Fitting a minibinder to the pocket of a peptidylprolyl isomerase

A pocket lined with aromatic rings poses a double problem: a binder has to cover greasy surface while finding partners for the hydroxyls and backbone groups that it shields from water. Such a pocket was the site on this target, a peptidylprolyl isomerase from a yeast of the Candida/Lodderomyces clade. All structures were computed, and effects on binding were estimated from them, not measured.

Target sequence: MKFSTVYIAFSTFVASSLASSPPSSDELKIDILNQVECKRKSQKGDTISVHYKGTLEDGTKFDSSWDRGIPLPFVIGQNQVITCWEEGLLDMCIGEKRKLWCHPSIAYGERGIGPIPPNAALIFETELVDIAGVKKEEEGEEEKKDAKGDDEEIERDEL

Starting binder, 64 residues: NPYGYSPPLLKALEYTAAVHSPIVSDDFKKESRKYAYGYLDEHEKENGGKNAELVKKIREALAQ

Backbone model:
Amino acid sequence: MKFSTVYIAFSTFVASSLASSPPSSDELKIDILNQVECKRKSQKGDTISVHYKGTLEDGTKFDSSWDRGIPLPFVIGQNQVITCWEEGLLDMCIGEKRKLWCHPSIAYGERGIGPIPPNAALIFETELVDIAGVKKEEEGEEEKKDAKGDDEEIERDEL
Amino acid sequence: NPYGYSPPLLKALEYTAAVHSPIVSDDFKKESRKYAYGYLDEHEKENGGKNAELVKKIREALAQ
Repeated sequence: MKFSTVYIAFSTFVASSLASSPPSSDELKIDILNQVECKRKSQKGDTISVHYKGTLEDGTKFDSSWDRGIPLPFVIGQNQVITCWEEGLLDMCIGEKRKLWCHPSIAYGERGIGPIPPNAALIFETELVDIAGVKKEEEGEEEKKDAKGDDEEIERDEL
Repeated sequence: NPYGYSPPLLKALEYTAAVHSPIVSDDFKKESRKYAYGYLDEHEKENGGKNAELVKKIREALAQ
């Protein structure tokens, strides 16, 4: 059990129980699948909406929000989802995609649930679809950085 | 929103997905069920009988 709050504000986590011990690199592996630049990244307290596909290590799919066309909403940092997600989906830009490998200790451990057997490591491909109250301004794909050059990216956003 | 669903109908769908997701905590499933019902009520209040079959299916899924 570890307290990462030591780096932030000494008094900030005093009241929090420890529920948010950061997992080690042996428990959570994050692979960022695309480059997205943004000024506002996800942080604890945000209500975020996430698309995901979850598989067991053998490739068996157990859930997919893309199959339903509806992303999953939750407040990151309030233990509304498994620990792997609470830690693995921080500091993400809207539109960023990540692959998370979750040791069972930060997922469902020995208990399992439904299609997830006991002691299963889980693999999630995720995409941050939205952060409530945060305007999407990327745009442009390439633009983004270079958006100077004109693309068409006019913004506005084509709906 | 490929079908032009009202904003509250979209929220009801999102929280219904949370109710049935294996990665969501039991406490948040309870809250999500309440949220989904509230958004369905809001959709029906603001949009009448639009999307009635979908609304019925969502209520059935929430009742499980």

A binder loop occupied the pocket. Its I23 lay among target Y52, L72, I82, W85 and F124, flanked by binder S21, P22, V24 and S25. From the binder's first helix, L13, E14 and Y15 covered the target rim around I70 and P73, and from the second, F28 met target F74 and Q80. Each trial was compared with the reference, the best design up to that point, which was initially the starting binder.

Trial 1 made the change E14Y, and predicted affinity fell. The glutamate had rested against target I70 and P73. With tyrosine the binder could not be placed reliably, so poor accommodation of the bulky ring was only an inference.

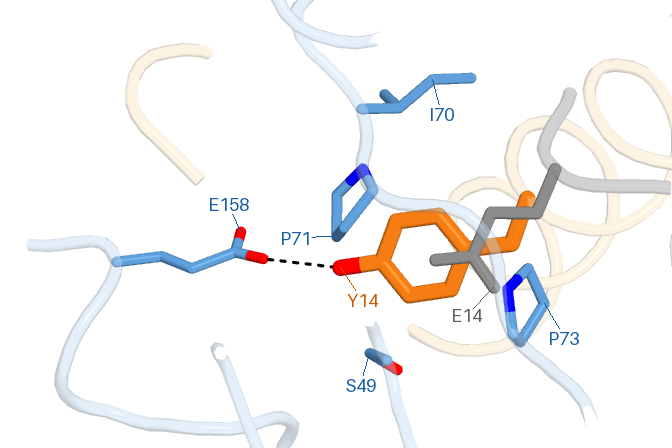
E14Y near target S49, I70, P71 and P73, with the old side chain gray, the new one orange and target residues blue. These views use one predicted model apiece and draw its polar contacts as dashes; some don't hold up in repeat predictions, and the text doesn't count them.

Trial 2, E14H+I23M, was less likely to bind, by the model. It put a ring at the rim and replaced the branched isoleucine in the pocket with a flexible chain. No dependable pose emerged, and either change could have been responsible.

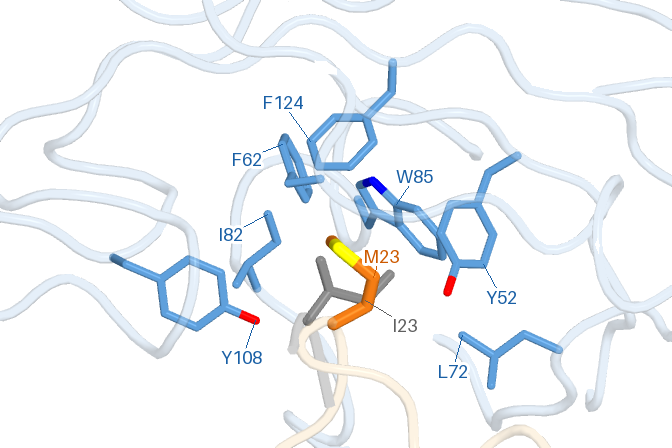
I23M among target Y52, L72, I82, W85 and F124.

With E14V in trial 3, predicted affinity fell sharply. Valine is short, branches next to the backbone and favors helices less than glutamate does. It may have reached target I70 and P73 poorly or unsettled the helix, but the complex was too uncertain to tell.

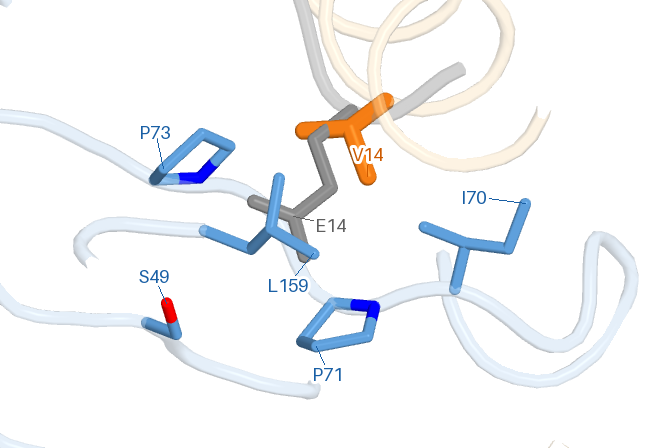
E14V beside target S49, I70, P71 and P73.

Trial 4 introduced S21D, which the model rated far less likely to bind. The serine had hydrogen-bonded to target Y52. The variant had no trustworthy pose, although a negative charge near target D63 was a plausible cost.

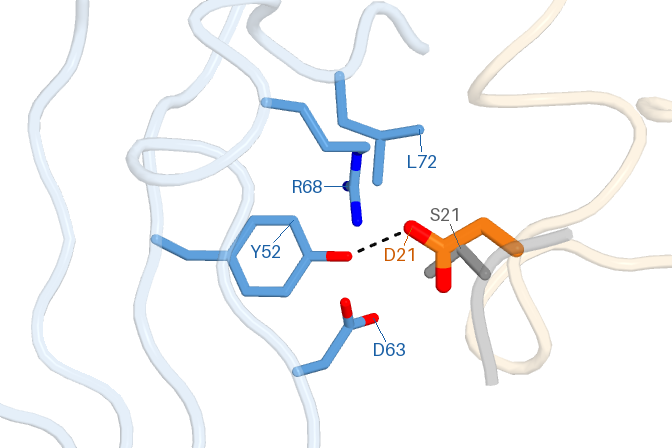
S21D with target Y52, D63, R68 and L72.

In trial 5, I23F brought a large fall in predicted affinity. Isoleucine had fitted against the pocket walls while its backbone hydrogen-bonded to that of target I82. Phenylalanine is also hydrophobic, so size or shape was the likelier problem, though its position remained unresolved.

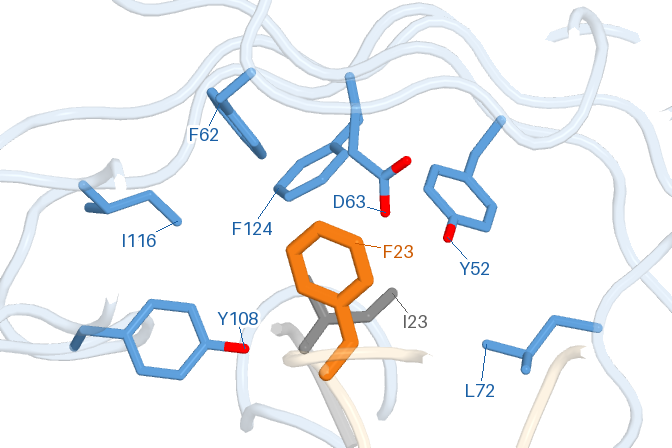
I23F among target Y52, F62, L72, Y108 and F124.

Trial 6 tested F28V, and predicted affinity dropped steeply. The phenylalanine ring had lain against target F74 and Q80. Valine probably could not span that distance from the second helix, but there was no reliable complex to confirm this.

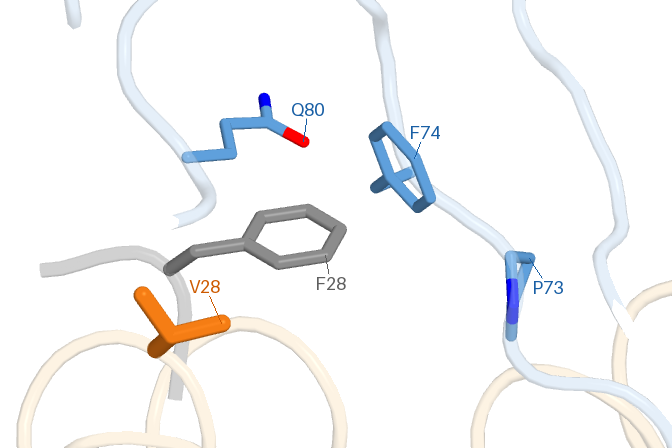
F28V beside target P73, F74 and Q80.

Trial 7 combined E14P+F28L and was far less likely to bind, by the model. Proline can disrupt a helix, here the one facing target I70 and P73, while leucine removed the aromatic face next to target F74. The pose was uncertain, and the effects could not be separated.

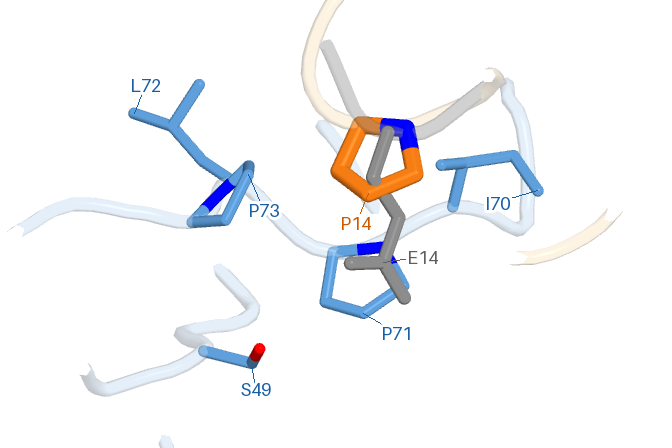
E14P, with the variant laid onto the earlier design's pose, near target I70, P71, L72 and P73.

Predicted affinity fell a long way with V24Q in trial 8. Valine had made a nonpolar contact with target L72. A longer, polar side chain presumably suited that surface poorly, although the model offered no firm placement.

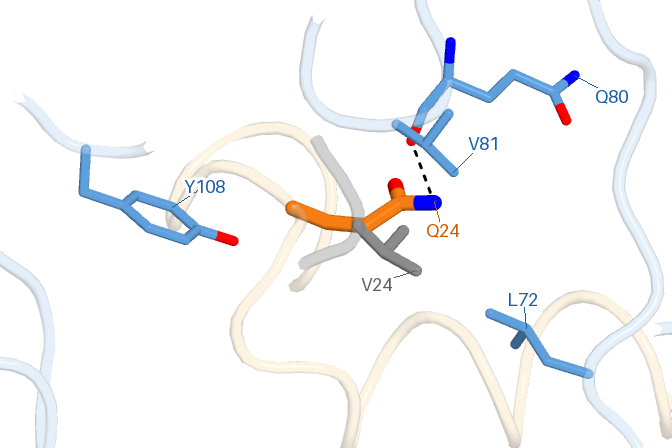
V24Q with target L72, Q80, V81 and Y108.

Trial 9, E14Q, left predicted affinity about level. Glutamine touched target I70 and P73 as glutamate had. Because it kept the shape and dropped the charge, the charge appeared to matter little here. The starting binder remained the reference.

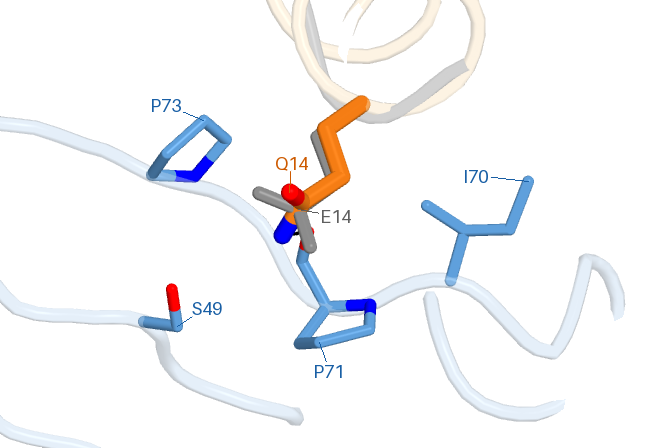
E14Q beside target S49, I70, P71 and P73.

In trial 10, Y15Q made binding much less likely, by the model. Tyrosine had leaned on target P73, and aromatic rings often pair well with proline rings. Losing that pairing may explain the result, but the variant's contacts could not be established.

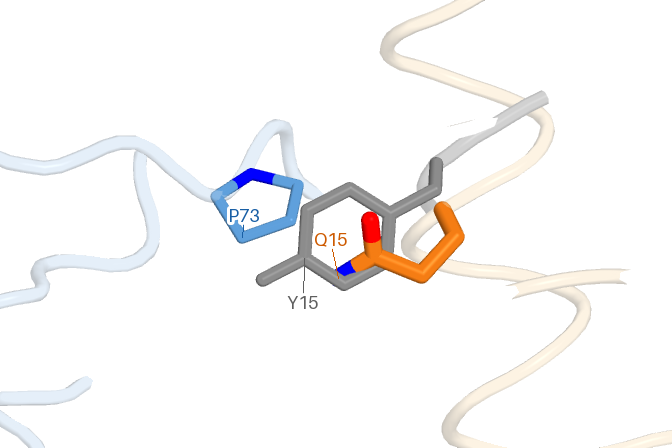
Y15Q next to target P73.

Trial 11 joined L10Y+F28Y, and predicted affinity rose sharply. Binder L10 had made no consistent contact, whereas Y10 reached target I70. Binder Y28 stayed against target F74 and Q80, and also touched P73 and hydrogen-bonded to its backbone. Elsewhere, the unchanged binder Y3 settled onto target G69 and I70, with a hydrogen bond to the G69 backbone. Wider coverage of the rim probably helped, but this trial alone could not assign credit. The variant became the reference.

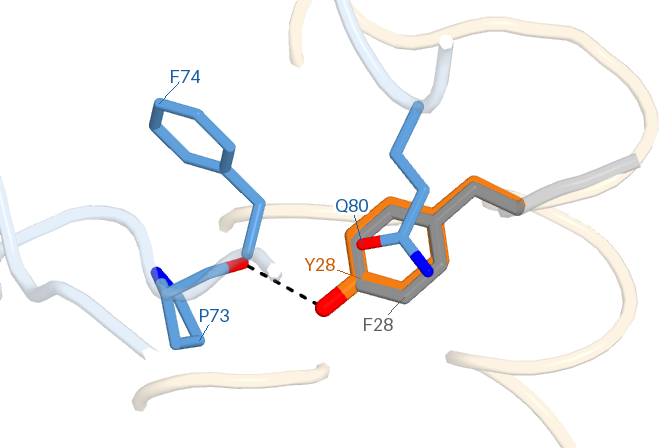
F28Y beside target P73, F74 and Q80.

Trial 12 added I23L, with little effect on predicted affinity. Leucine kept the contacts with target L72, W85 and F124 and also met Y52, while its backbone bonded to target Y108 instead of I82. Binder S21 lost its bond to target Y52, and binder P22 its contact with target D63. Gains and losses seemed to cancel, and the change was not kept.

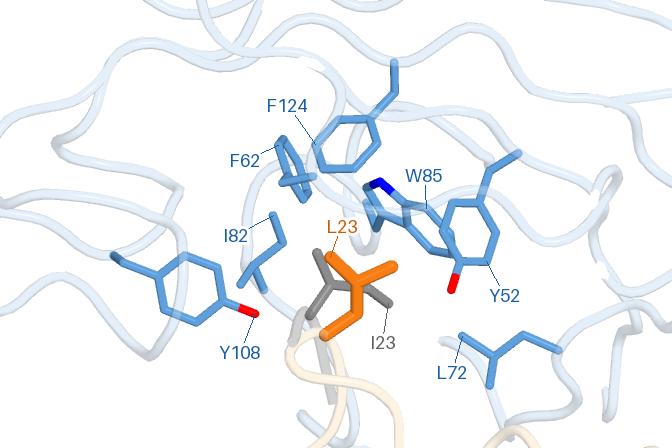
I23L among target Y52, L72, I82, W85, Y108 and F124.

In trial 13, E14M raised predicted affinity. In the reference, glutamate had hydrogen-bonded to target S49 besides touching I70 and P73. Methionine gave up the bond but lay across I70, P71 and P73. Together with the earlier variants, this suggested that the rim suited a flexible chain without an early branch or ring, preferably a nonpolar one. E14M was carried forward.

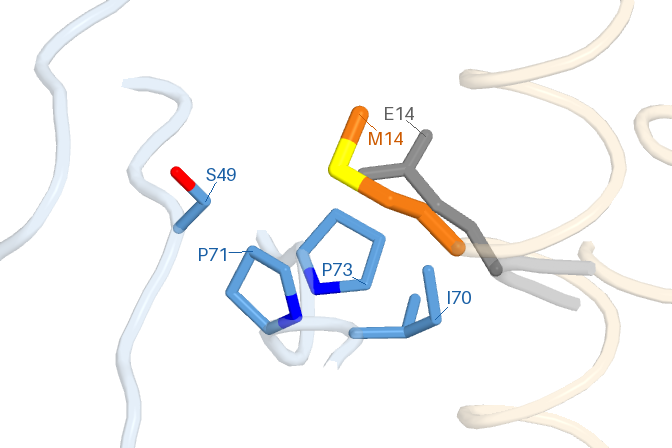
E14M beside target S49, I70, P71 and P73.

Trial 14 made the reversion Y28F, and the binder became more likely to bind, by the model. Phenylalanine retained target F74 and Q80 but lost the contact and hydrogen bond with P73, so the contacts alone did not explain the rise. Perhaps the bond had not repaid the cost of taking the hydroxyl out of water. The result also pointed to L10Y as the useful change in trial 11, although M14 was now present too. This variant became the reference.

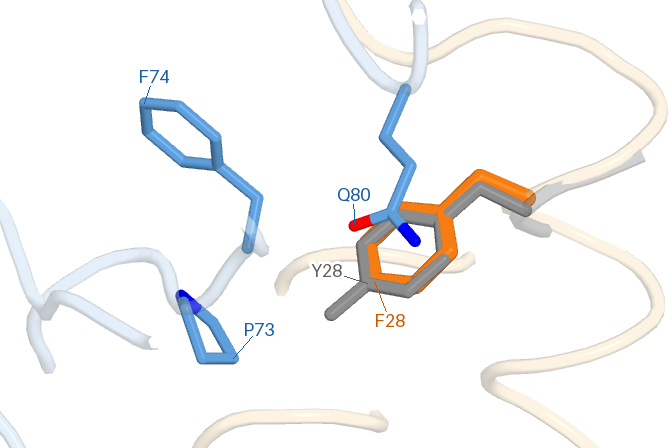
Y28F beside target P73, F74 and Q80.

Trial 15 paired K11R+S21D, and predicted affinity fell steeply. Binder K11 had only grazed target E158 and L159, while arginine lay against E155 and L159. Binder D21 kept the bond to target Y52, touched L72 and formed a salt bridge with R68, but sat close to the negative D63. Binder I23 also gained target V81. Repulsion or burial of the aspartate may have outweighed these additions, consistent with S21D alone in trial 4, while the effect of K11R remained unknown.

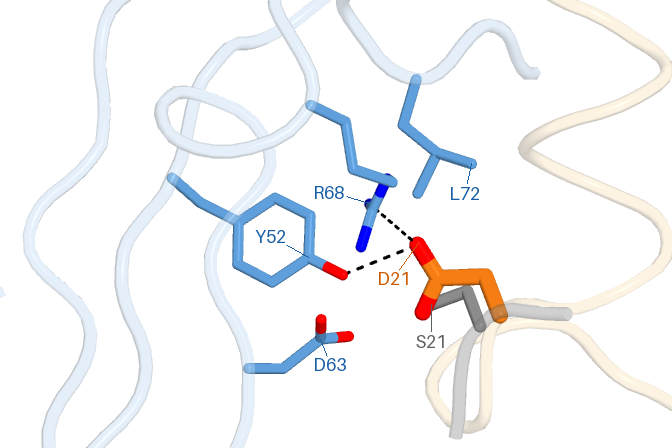
S21D with target Y52, D63, R68 and L72.

Trial 16, I23F+F28Y, was much less likely to bind, by the model. Binder F23 kept target Y52 and F124 but exchanged L72 and W85 for F62, D63 and Y108, and its backbone bond moved from I82 to Y108. Binder S21 lost its bond to target Y52, and binder P22 its contact with D63, while binder Y28 regained the bond to target P73. The larger ring seemed to displace the loop, though both substitutions had been disfavored in separate comparisons.

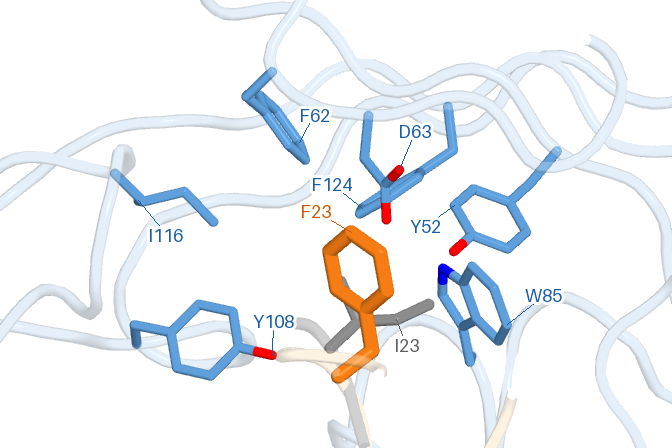
I23F among target Y52, F62, D63, W85, Y108 and F124.

With Y3F+Y15W in trial 17, predicted affinity dropped heavily. Binder Y3, which had bonded to the target G69 backbone, lost its hydroxyl, and the ring facing target P73 grew larger. Either could have disturbed the rim, and no credible pose was available to distinguish them.

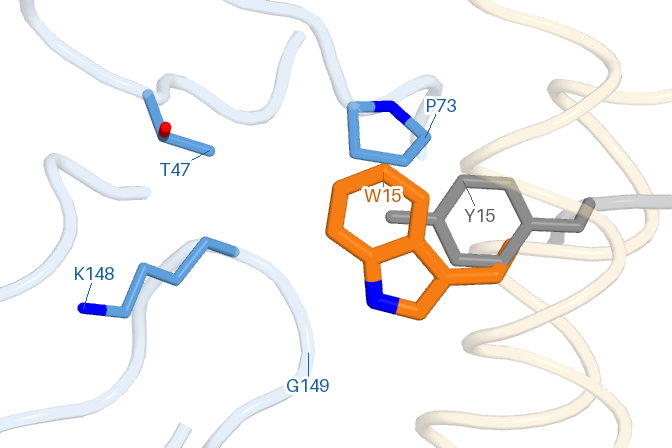
Y15W with target T47, P73, K148 and G149.

Trial 18 introduced P22H, and predicted affinity was essentially unchanged. Histidine preserved the backbone hydrogen bond to target Y108 and touched P115 in place of D63, while binder Y10 picked up target P71. The backbone bond may have mattered more than the side chain. The reference kept its proline.

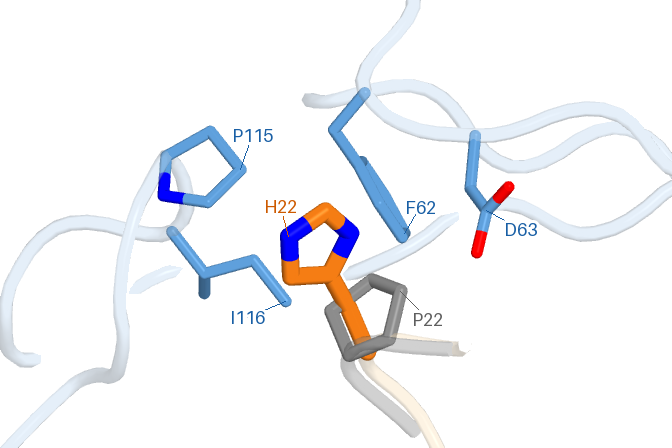
P22H with target F62, D63, P115 and I116.

The best design of the series was that of trial 14. It differed from the start by L10Y+E14M, had much higher predicted affinity, and its interface was modelled with confidence.

Final sequence: NPYGYSPPLYKALMYTAAVHSPIVSDDFKKESRKYAYGYLDEHEKENGGKNAELVKKIREALAQ

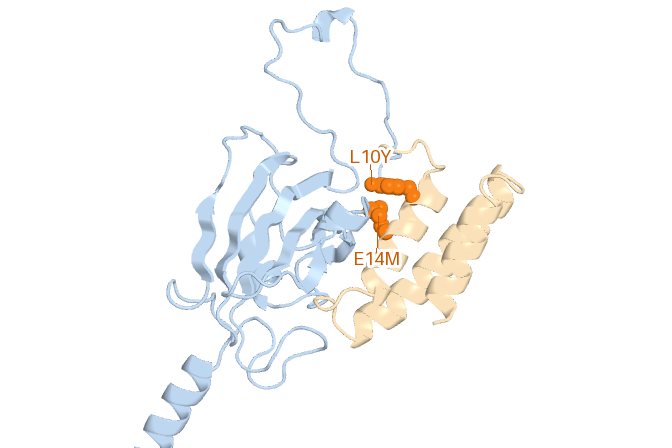
The whole final complex, with the target pale blue, the binder pale orange and the side chains of L10Y+E14M as orange spheres.

For this target, the predictions favored a binder loop held in the pocket by backbone hydrogen bonds, from binder positions 22, 23 and 25 to target Y108, I82 and Q80, respectively. Within that loop they favored a branched aliphatic residue at 23, either isoleucine or leucine, with a small neutral serine at 21 and a nonpolar valine at 24. Position 22 accepted proline or histidine.

Around the rim, the predictions favored methionine at binder position 14, tyrosine at 15 and phenylalanine at 28, with binder Y3 and L13 covering target I70. Tyrosine at 10 also appeared useful, possibly indirectly, since it had no steady target contact in the final complex. The choices to avoid, by the model, were aspartate at 21, phenylalanine at 23, glutamine at 15 or 24, valine or tyrosine at 14, and valine at 28. An added hydrogen bond or salt bridge did not by itself ensure higher predicted affinity.